# Designing a Minibinder Against an MGMT Family Protein

## The target and its site

The target was an MGMT family protein, and the sequence used may be a single domain of it. The candidate binder was a minibinder of 63 residues, built mostly from short helices. No laboratory measurements were made: the structures and the binding effects described here are all computational predictions.

Target sequence: MVLAERMLEMVRSVPAGRVVSYGDIAAAAGSPSARLAGTVLSALADDSVPWHRVVKADGRFAAHLADTQTALLRAEGVWVEDGRVVPLTRFRHRFDG

The target site combined several kinds of surface. Its helices offered nonpolar side chains (L3, L36, V40, A43, L44), the hydroxyl-bearing T39, and two arginines, R6 and R35. Its loops added S31, S33, K56, A57 and A62. A binder therefore faced greasy patches set among positive charges.

Starting binder sequence: QIFFESFENLSEFYREIITVLPDEFKFLLAKGYTEEEALQILAKYLMSDDDGDPDDFFYRIAQ

Co-folded model of the target and the binder:
């Protein structure tokens, strides 16, 4: 399984109402690079990938995504303030089950 | 390519670079970098201290 496909599969596994960081995706897929995870989502994610459930390490959104990601996460019951999931620990998903 | 075996654990990472940054790779080749140099530049960009924000490649590395 190629690294990019592992990353996308990890994102697909995040349940509604939960979030992970780019670093969480990278670690789960066996990559040292949170930026690669973000690049994979930008380049390869289709409508079936819940990219809105992936946030920066501090819970913030990329600026160009913030309005859309806020609306999508709030619809799932996630608390969002000024383009950031607050508190991140309440909503963070762990891949180990 | 003679060094691929010594970088086998890193070769998956390099191959994904071309998959997700193909235009950036072609841009660096057009500037005269070898394939190995271009991959090292892009790998350095992807390994920078960053929390995964997909910033513009040309702003940070290939300006």
């Amino acid at each position: 399984m190629v690294l990019a496909e592992r990353m996308l599969e990890m994102v697909r596994s995040v349940p509604a109402g939960r979030v992970v960081s780019y670093g969480d995706i990278a670690a789960a897929a066996g990559s040292p690079s949170a930026r690669l995870a973000g690049t994979v989502l930008s380049a390869l994610a289709d409508d079936s990938v819940p990219w809105h459930r992936v946030v920066k390490a501090d819970g913030r959104f990329a600026a160009h995504l913030a309005d859309t990601q806020t609306a999508l996460l709030r619809a799932e019951g996630v608390w969002v303030e000024d383009g950031r999931v607050v508190p991140l620990t309440r909503f963070r998903h762990r891949f180990d089950g | 390519q003679i060094f691929f075996e010594s970088f086998e654990n890193l070769s998956e990472f390099y191959r994904e670079i071309i998959t997700v940054l193909p235009d950036e790779f072609k841009f660096l080749l057009a500037k005269g970098y070898t394939e190995e140099e271009a991959l090292q530049i892009l790998a350095k960009y992807l390994m920078s201290d960053d929390d995964g924000d997909p910033d513009d490649f040309f702003y940070r590395i290939a300006q």

At the outset, the model could not place this binder on the target with any certainty, so the starting contacts were unknown. Each variant below was compared with the baseline, meaning the best design found up to that point.

## 1. L46Y/D53Q

If you made L46Y/D53Q in this binder, predicted binding to the target went down, and the baseline was kept. Position 46 lies in helix 3 and position 53 in the loop after it. The first mutation replaced a purely nonpolar side chain with a larger aromatic one carrying a hydroxyl; the second removed a negative charge. Neither the old nor the new residues had a reliable placement, so the contacts could not say which mutation mattered.

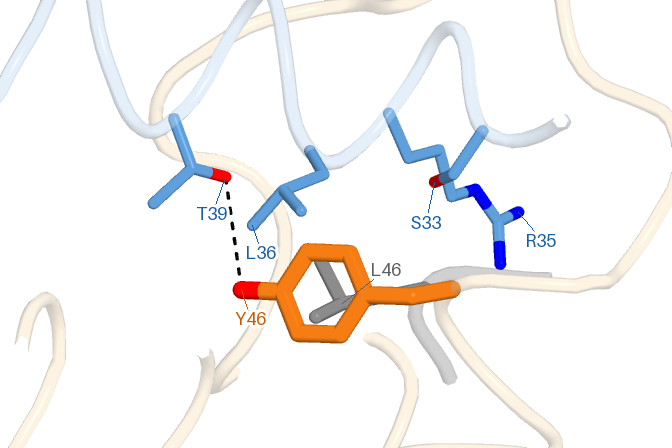
The L46Y mutation, with the old leucine in gray, the new tyrosine in orange and the target's S33, R35, L36 and T39 in blue. The close-ups each come from a single predicted structure, whose polar contacts are dashed; the text follows the consensus of the predictions, so the two can differ.

## 2. E12Y/L46S

Introducing E12Y/L46S into the binder decreased its predicted affinity for the target, so the baseline stood. E12, in helix 1, gave up its negative charge for an aromatic ring, while L46 in helix 3 became a small, polar serine. The binding mode was again uncertain before and after. Serine offers far less nonpolar surface than leucine, which may have hurt, but the paired change at position 12 could equally have been responsible.

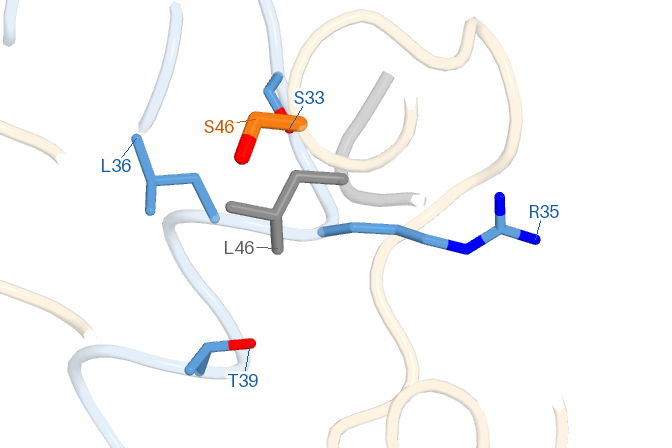
The L46S mutation in helix 3 of the binder, shown with the target's S33, R35, L36 and T39.

## 3. E12A/L21I

Once E12A/L21I was made, the interaction with the target was undermined, according to the prediction, and the baseline did not change. E12A stripped the charge from a helix 1 position. L21I, in the loop that follows, kept the side chain nonpolar and the same size but changed its branching. With no dependable contacts for either version, the loss could not be assigned. On chemistry alone, E12A was the more drastic change.

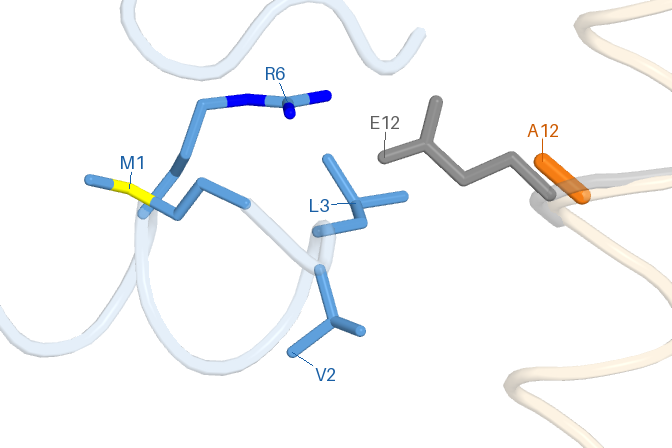
The E12A mutation in helix 1 of the binder, shown with the target's M1, V2, L3 and R6.

## 4. F13I

If you made F13I in this binder, predicted binding went down, and F13 was retained. This was a single mutation, so the effect belonged to position 13 in helix 1. Isoleucine is nonpolar like phenylalanine, but smaller and without the flat aromatic ring. The loss suggests that the ring or its bulk was useful here, although the uncertain placement left no contacts to confirm it.

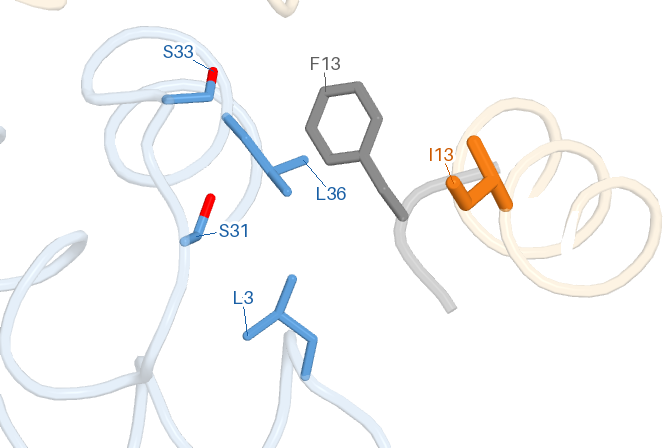
The F13I mutation in helix 1 of the binder, shown with the target's L3, S31, S33 and L36.

## 5. E16I/G52R

Introducing E16I/G52R into the binder decreased its predicted affinity for the target, and the baseline remained in place. In helix 1, a charged glutamate became a bulky nonpolar isoleucine. In the loop after helix 3, glycine, which has no side chain, became a long, positively charged arginine. That added charge may have been unwelcome near a site already containing arginines and a lysine, but the pairing and the unresolved binding mode kept this a guess.

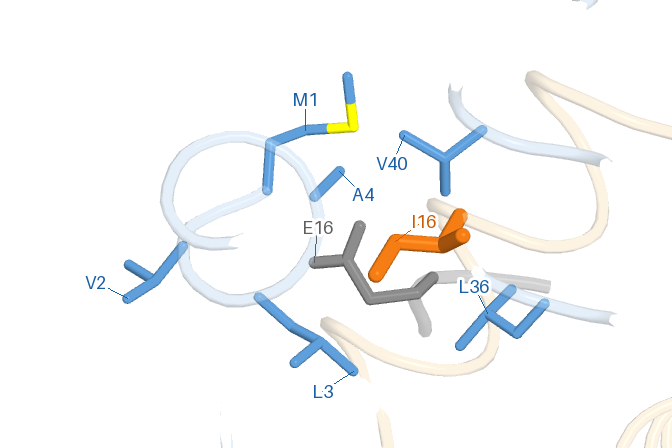
The E16I mutation in helix 1 of the binder, shown with the target's M1, V2, L3, A4, L36 and V40.

## 6. Y45A

Once Y45A was made, the interaction with the target was predicted to be weakened, so Y45 stayed in the baseline. Position 45 is in helix 3, directly before L46. Alanine removed both the aromatic ring and the hydroxyl, leaving only a small methyl group. As a single mutation, it pointed to a contribution from the tyrosine side chain, though no trustworthy contacts showed what that contribution was.

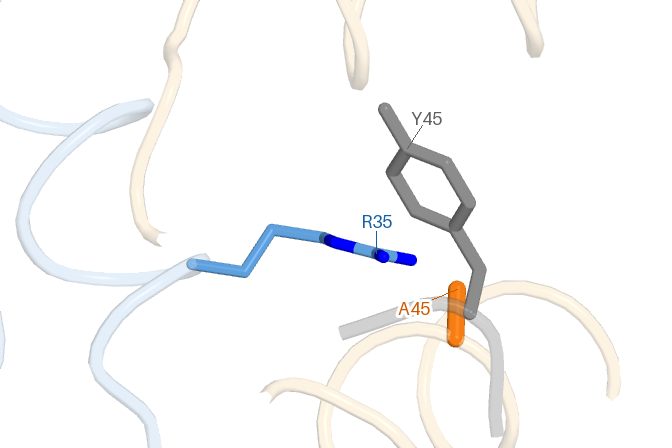
The Y45A mutation in helix 3 of the binder, shown with the target's R35.

## 7. Y45D

If you made Y45D in this binder, predicted binding to the target went down, and the baseline was unchanged. Here the same tyrosine was exchanged for a short, negatively charged aspartate. The site contains positive charges that might have been expected to favor an acid, yet charge did not rescue the variant. Losing the large aromatic surface is a plausible reason, and it agrees with Y45A, but the placement was again too uncertain to test it.

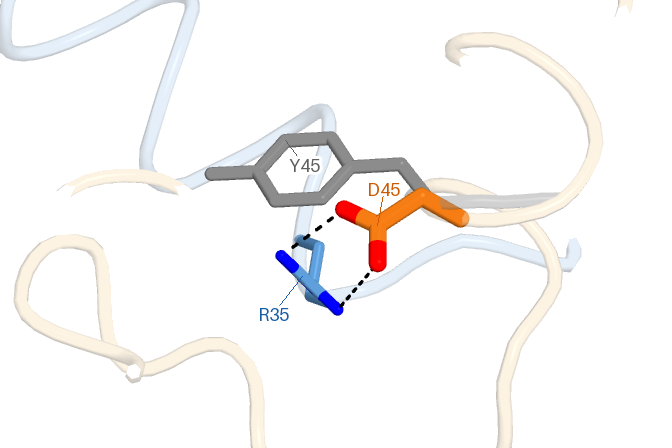
The Y45D mutation in helix 3 of the binder, shown with the target's R35.

## 8. L46F/D53P

Introducing L46F/D53P into the binder left its predicted affinity for the target about the same, and the baseline was not replaced. This time the variant did have a readable placement. F46 lay against the target's R35, L36 and T39, and its backbone hydrogen-bonded to S33. P53 sat against Y22, G38, A62 and H64. Phenylalanine kept position 46 nonpolar, which may be why it was tolerated. These contacts brought no predicted gain, and there were no baseline contacts to compare them with.

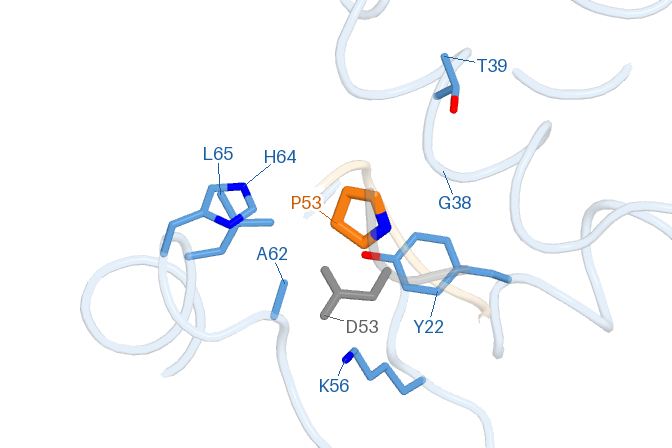
The D53P mutation in the binder's loop, shown with the target's Y22, G38, T39, K56, A62, H64 and L65.

## 9. L46R

Once L46R was made, the interaction with the target was undermined in the prediction, and L46 was kept. This mutation stood alone, so the loss was due to position 46. A nonpolar side chain had become a long, positively charged one. A charge is costly to bury against nonpolar surface and would be repelled by nearby arginines, so either effect could have contributed. The model gave no reliable contacts for either residue.

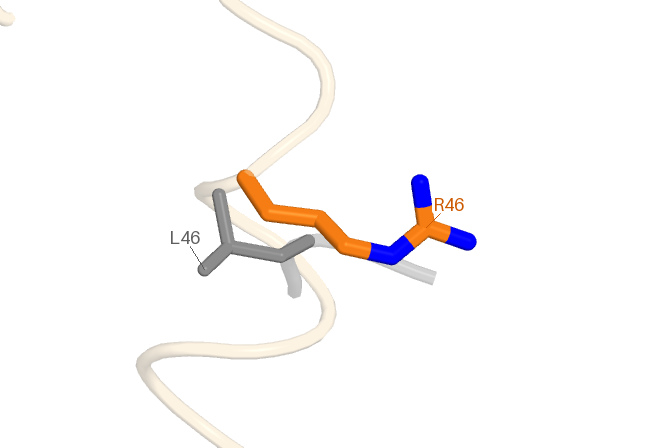
The L46R mutation, with the old binder laid onto the new pose; no target residue is close enough to be drawn.

## 10. E12A/Y45F

If you made E12A/Y45F in this binder, predicted binding went down, and the baseline carried on unchanged. E12A again removed a charge from helix 1. Y45F, in helix 3, was subtle: it kept the aromatic ring and lost only the hydroxyl. E12A had now appeared in two losing pairs, which made E12 look worth keeping without proving it. Without settled contacts, a role for the tyrosine hydroxyl could not be excluded.

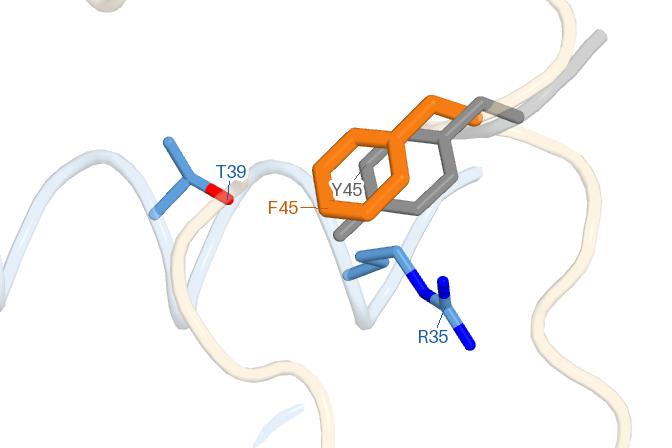
The Y45F mutation in helix 3 of the binder, shown with the target's R35 and T39.

## 11. E16K/D51N

Introducing E16K/D51N into the binder decreased its predicted affinity for the target, so neither mutation was carried forward. E16K reversed a charge in helix 1, and D51N neutralized one in the loop after helix 3. Both made the binder less acidic, which could be a disadvantage against a site with exposed positive charges. That reading rests on charge alone, since neither position had a dependable contact before or after.

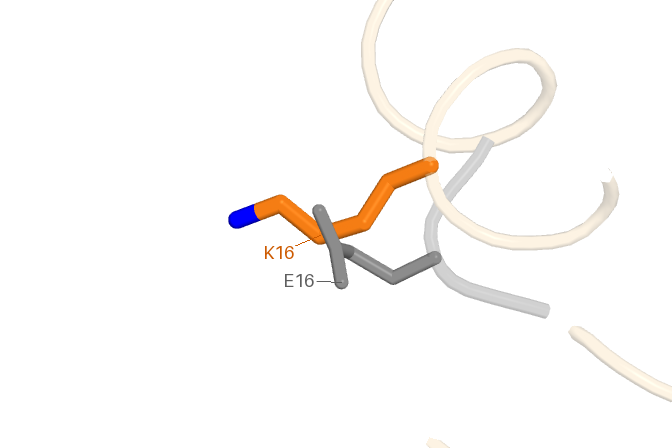
The E16K mutation, with the old binder laid onto the new pose; no target residue is close enough to be drawn.

## 12. V20L/G52S

Once V20L/G52S was made, the interaction with the target was predicted to be weaker, and the baseline held. V20, at the end of helix 1, became a slightly larger nonpolar leucine. G52, in the loop, gained a small polar side chain. Both steps were modest. The extra bulk at position 20 may have fitted poorly, but the contacts were unresolved and the two effects could not be separated.

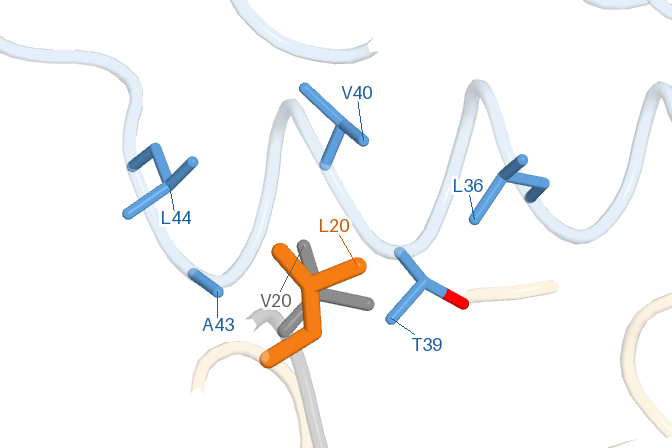
The V20L mutation at the end of helix 1 of the binder, shown with the target's L36, T39, V40, A43 and L44.

## 13. N9E/E16A

If you made N9E/E16A in this binder, predicted binding to the target went up, and this variant became the new baseline. Both positions are in helix 1. The new model was readable: A16 rested against the target's L36, while E9 made only slight contact with G30 and P32. A small nonpolar alanine suits a leucine neighbor better than a charged glutamate does, which may explain part of the gain. N9E was made at the same time, so its share is unknown.

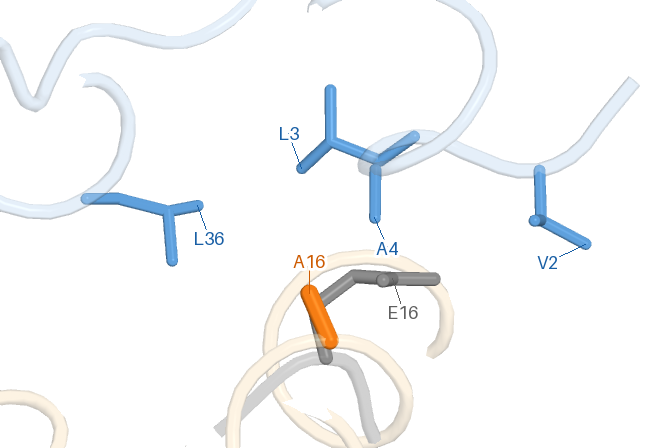
The E16A mutation in helix 1 of the binder, shown with the target's V2, L3, A4 and L36.

## 14. Y45E/Y59M

Introducing Y45E/Y59M into the binder left its predicted affinity for the target about the same, so the baseline stayed. In that baseline, Y45 lay against the target's R35 and hydrogen-bonded to it; E45 made only a faint contact with R35. In helix 4, Y59 had grazed H64, and M59 touched nothing consistently. Elsewhere, the binder's M47 now met S33 and F57 met R35. These new contacts may have offset the loss at position 45.

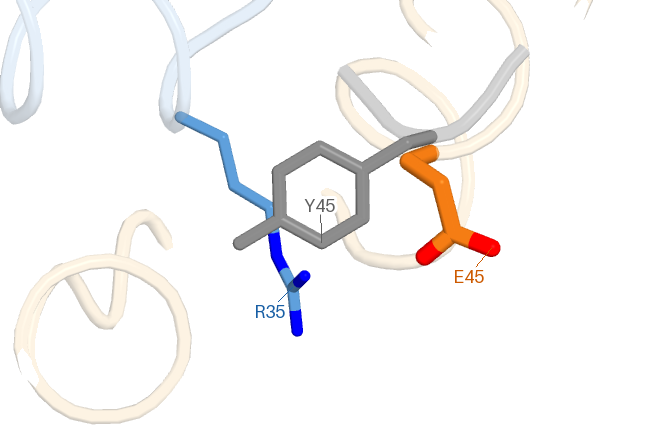
The Y45E mutation in helix 3 of the binder, shown with the target's R35.

## 15. D53G/R60W

Once D53G/R60W was made, the interaction with the target was strengthened in the prediction, and the variant became the new baseline. The gain came despite a loss: D53 had formed a salt bridge with the target's K56, whereas G53 only brushed Y22. In helix 4, R60 had no lasting contact, and W60 made a minor one with R35. Meanwhile, the binder's D55 formed a salt bridge with R35, and M47 settled against S33. The new salt bridge may have compensated for the old one, but the two mutations cannot be credited separately.

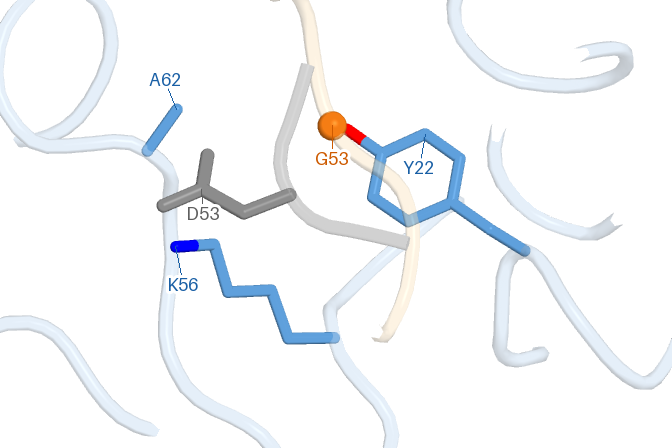
The D53G mutation in the binder's loop, shown with the target's Y22, K56 and A62.

## 16. F27W

If you made F27W in this binder, predicted binding went up, and the tryptophan was carried forward. Position 27 is in helix 2. Phenylalanine and tryptophan are both aromatic, tryptophan being the larger, yet neither had a lasting contact with the target. This was a single mutation, so the predicted gain belonged to it, but the interface contacts did not explain it. An indirect effect within the binder is possible, though nothing here demonstrated one.

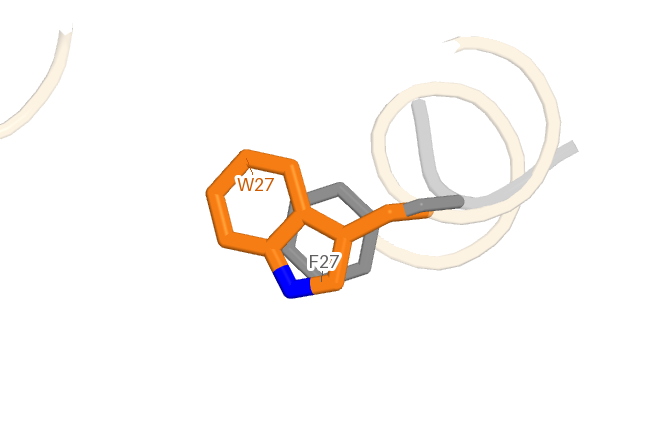
The F27W mutation in helix 2 of the binder; no target residue is close enough to be drawn.

## 17. F3Y/M47N

Introducing F3Y/M47N into the binder greatly decreased its predicted affinity for the target, and the baseline was retained. Near the start of the chain, neither F3 nor Y3 touched the target consistently. In helix 3, M47 had nestled against the target's P32 and S33, while N47 kept only a weak contact with S33. Swapping a long nonpolar side chain for a shorter polar one probably cost useful contact, although F3Y may also have contributed.

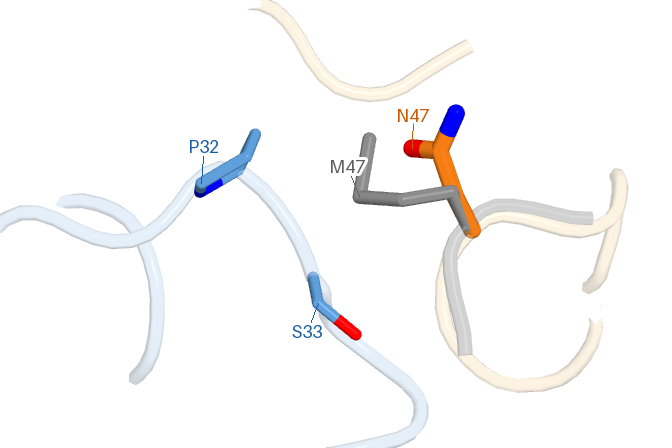
The M47N mutation in helix 3 of the binder, shown with the target's P32 and S33.

## 18. P54D/D55E

Once P54D/D55E was made, the interaction with the target was predicted to be stronger, and the variant became the new baseline. Both positions are in the loop before helix 4. P54 had sat against the target's A62 and H64; D54 kept A62 and added a salt bridge with K56. D55 had contacted R35 through a salt bridge, whereas E55 lay against R35 and G38 without one. D51 also gained contact with A57. The new attraction to K56 is a likely contributor, but the pair was not separated.

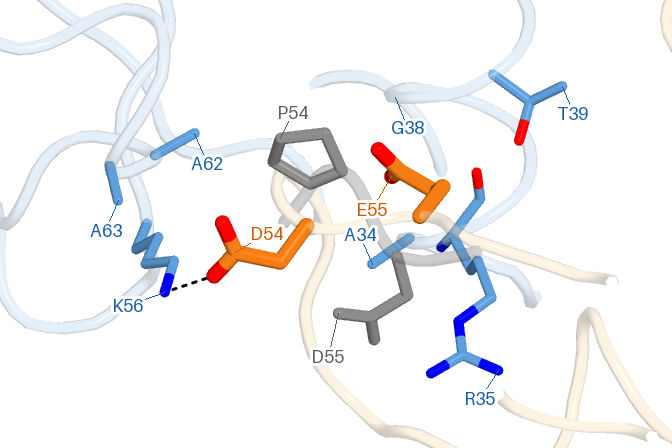
The P54D and D55E mutations in the binder's loop, shown with the target's A34, R35, G38, T39, K56, A62 and A63.

## The final design

The best design was the last baseline, carrying N9E, E16A, D53G, R60W, F27W, P54D and D55E. It was predicted to bind far better than the starting binder, with a confidently modelled interface.

Final binder sequence: QIFFESFEELSEFYRAIITVLPDEFKWLLAKGYTEEEALQILAKYLMSDDDGGDEDFFYWIAQ

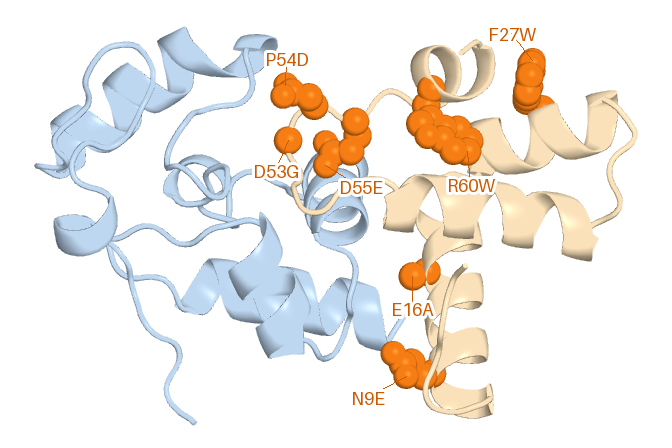
The whole final complex, with the target in pale blue, the binder in pale orange and the side chains that differ from the start as orange spheres.

## What this target wants from a binder

The predictions favored a nonpolar face on helix 1. In the final model, F13 met the target's S33 and L36, A16 met L36, and V20 reached T39, V40, A43 and L44. F13 had the clearest support, because F13I alone weakened predicted binding. At position 16, small alanine appeared in a winning pair, while isoleucine and lysine appeared in losing ones. V20 and its neighbor L21, which met T39, were best left alone, though their substitutes were tested only in pairs. E12 formed a salt bridge with R6, and all three pairs that replaced it lost.

Helix 3 favored an aromatic residue at 45 and nonpolar residues at 46 and 47. Y45 lay against R35, and alanine or aspartate alone did worse. Glutamate held even alongside Y59M, so the aromatic preference was not absolute. At 46, arginine alone was harmful, while phenylalanine was tolerated alongside D53P. M47 met P32 and S33, and the pair containing M47N lost heavily.

The following loop favored acids facing the target's positive charges: D49 paired with R35, and D54 with K56. Placement mattered, since D53 gave up its own salt bridge with K56 in a pair that improved. Glycine at 52 was also worth keeping, with the caution that both replacements came in pairs.

What the predictions advised against was positive charge at position 46, loss of bulk at 13, and polar replacement at 47, the last with some doubt because F3Y came with it. F27W was a reminder that a predicted gain can arise without any visible contact with the target.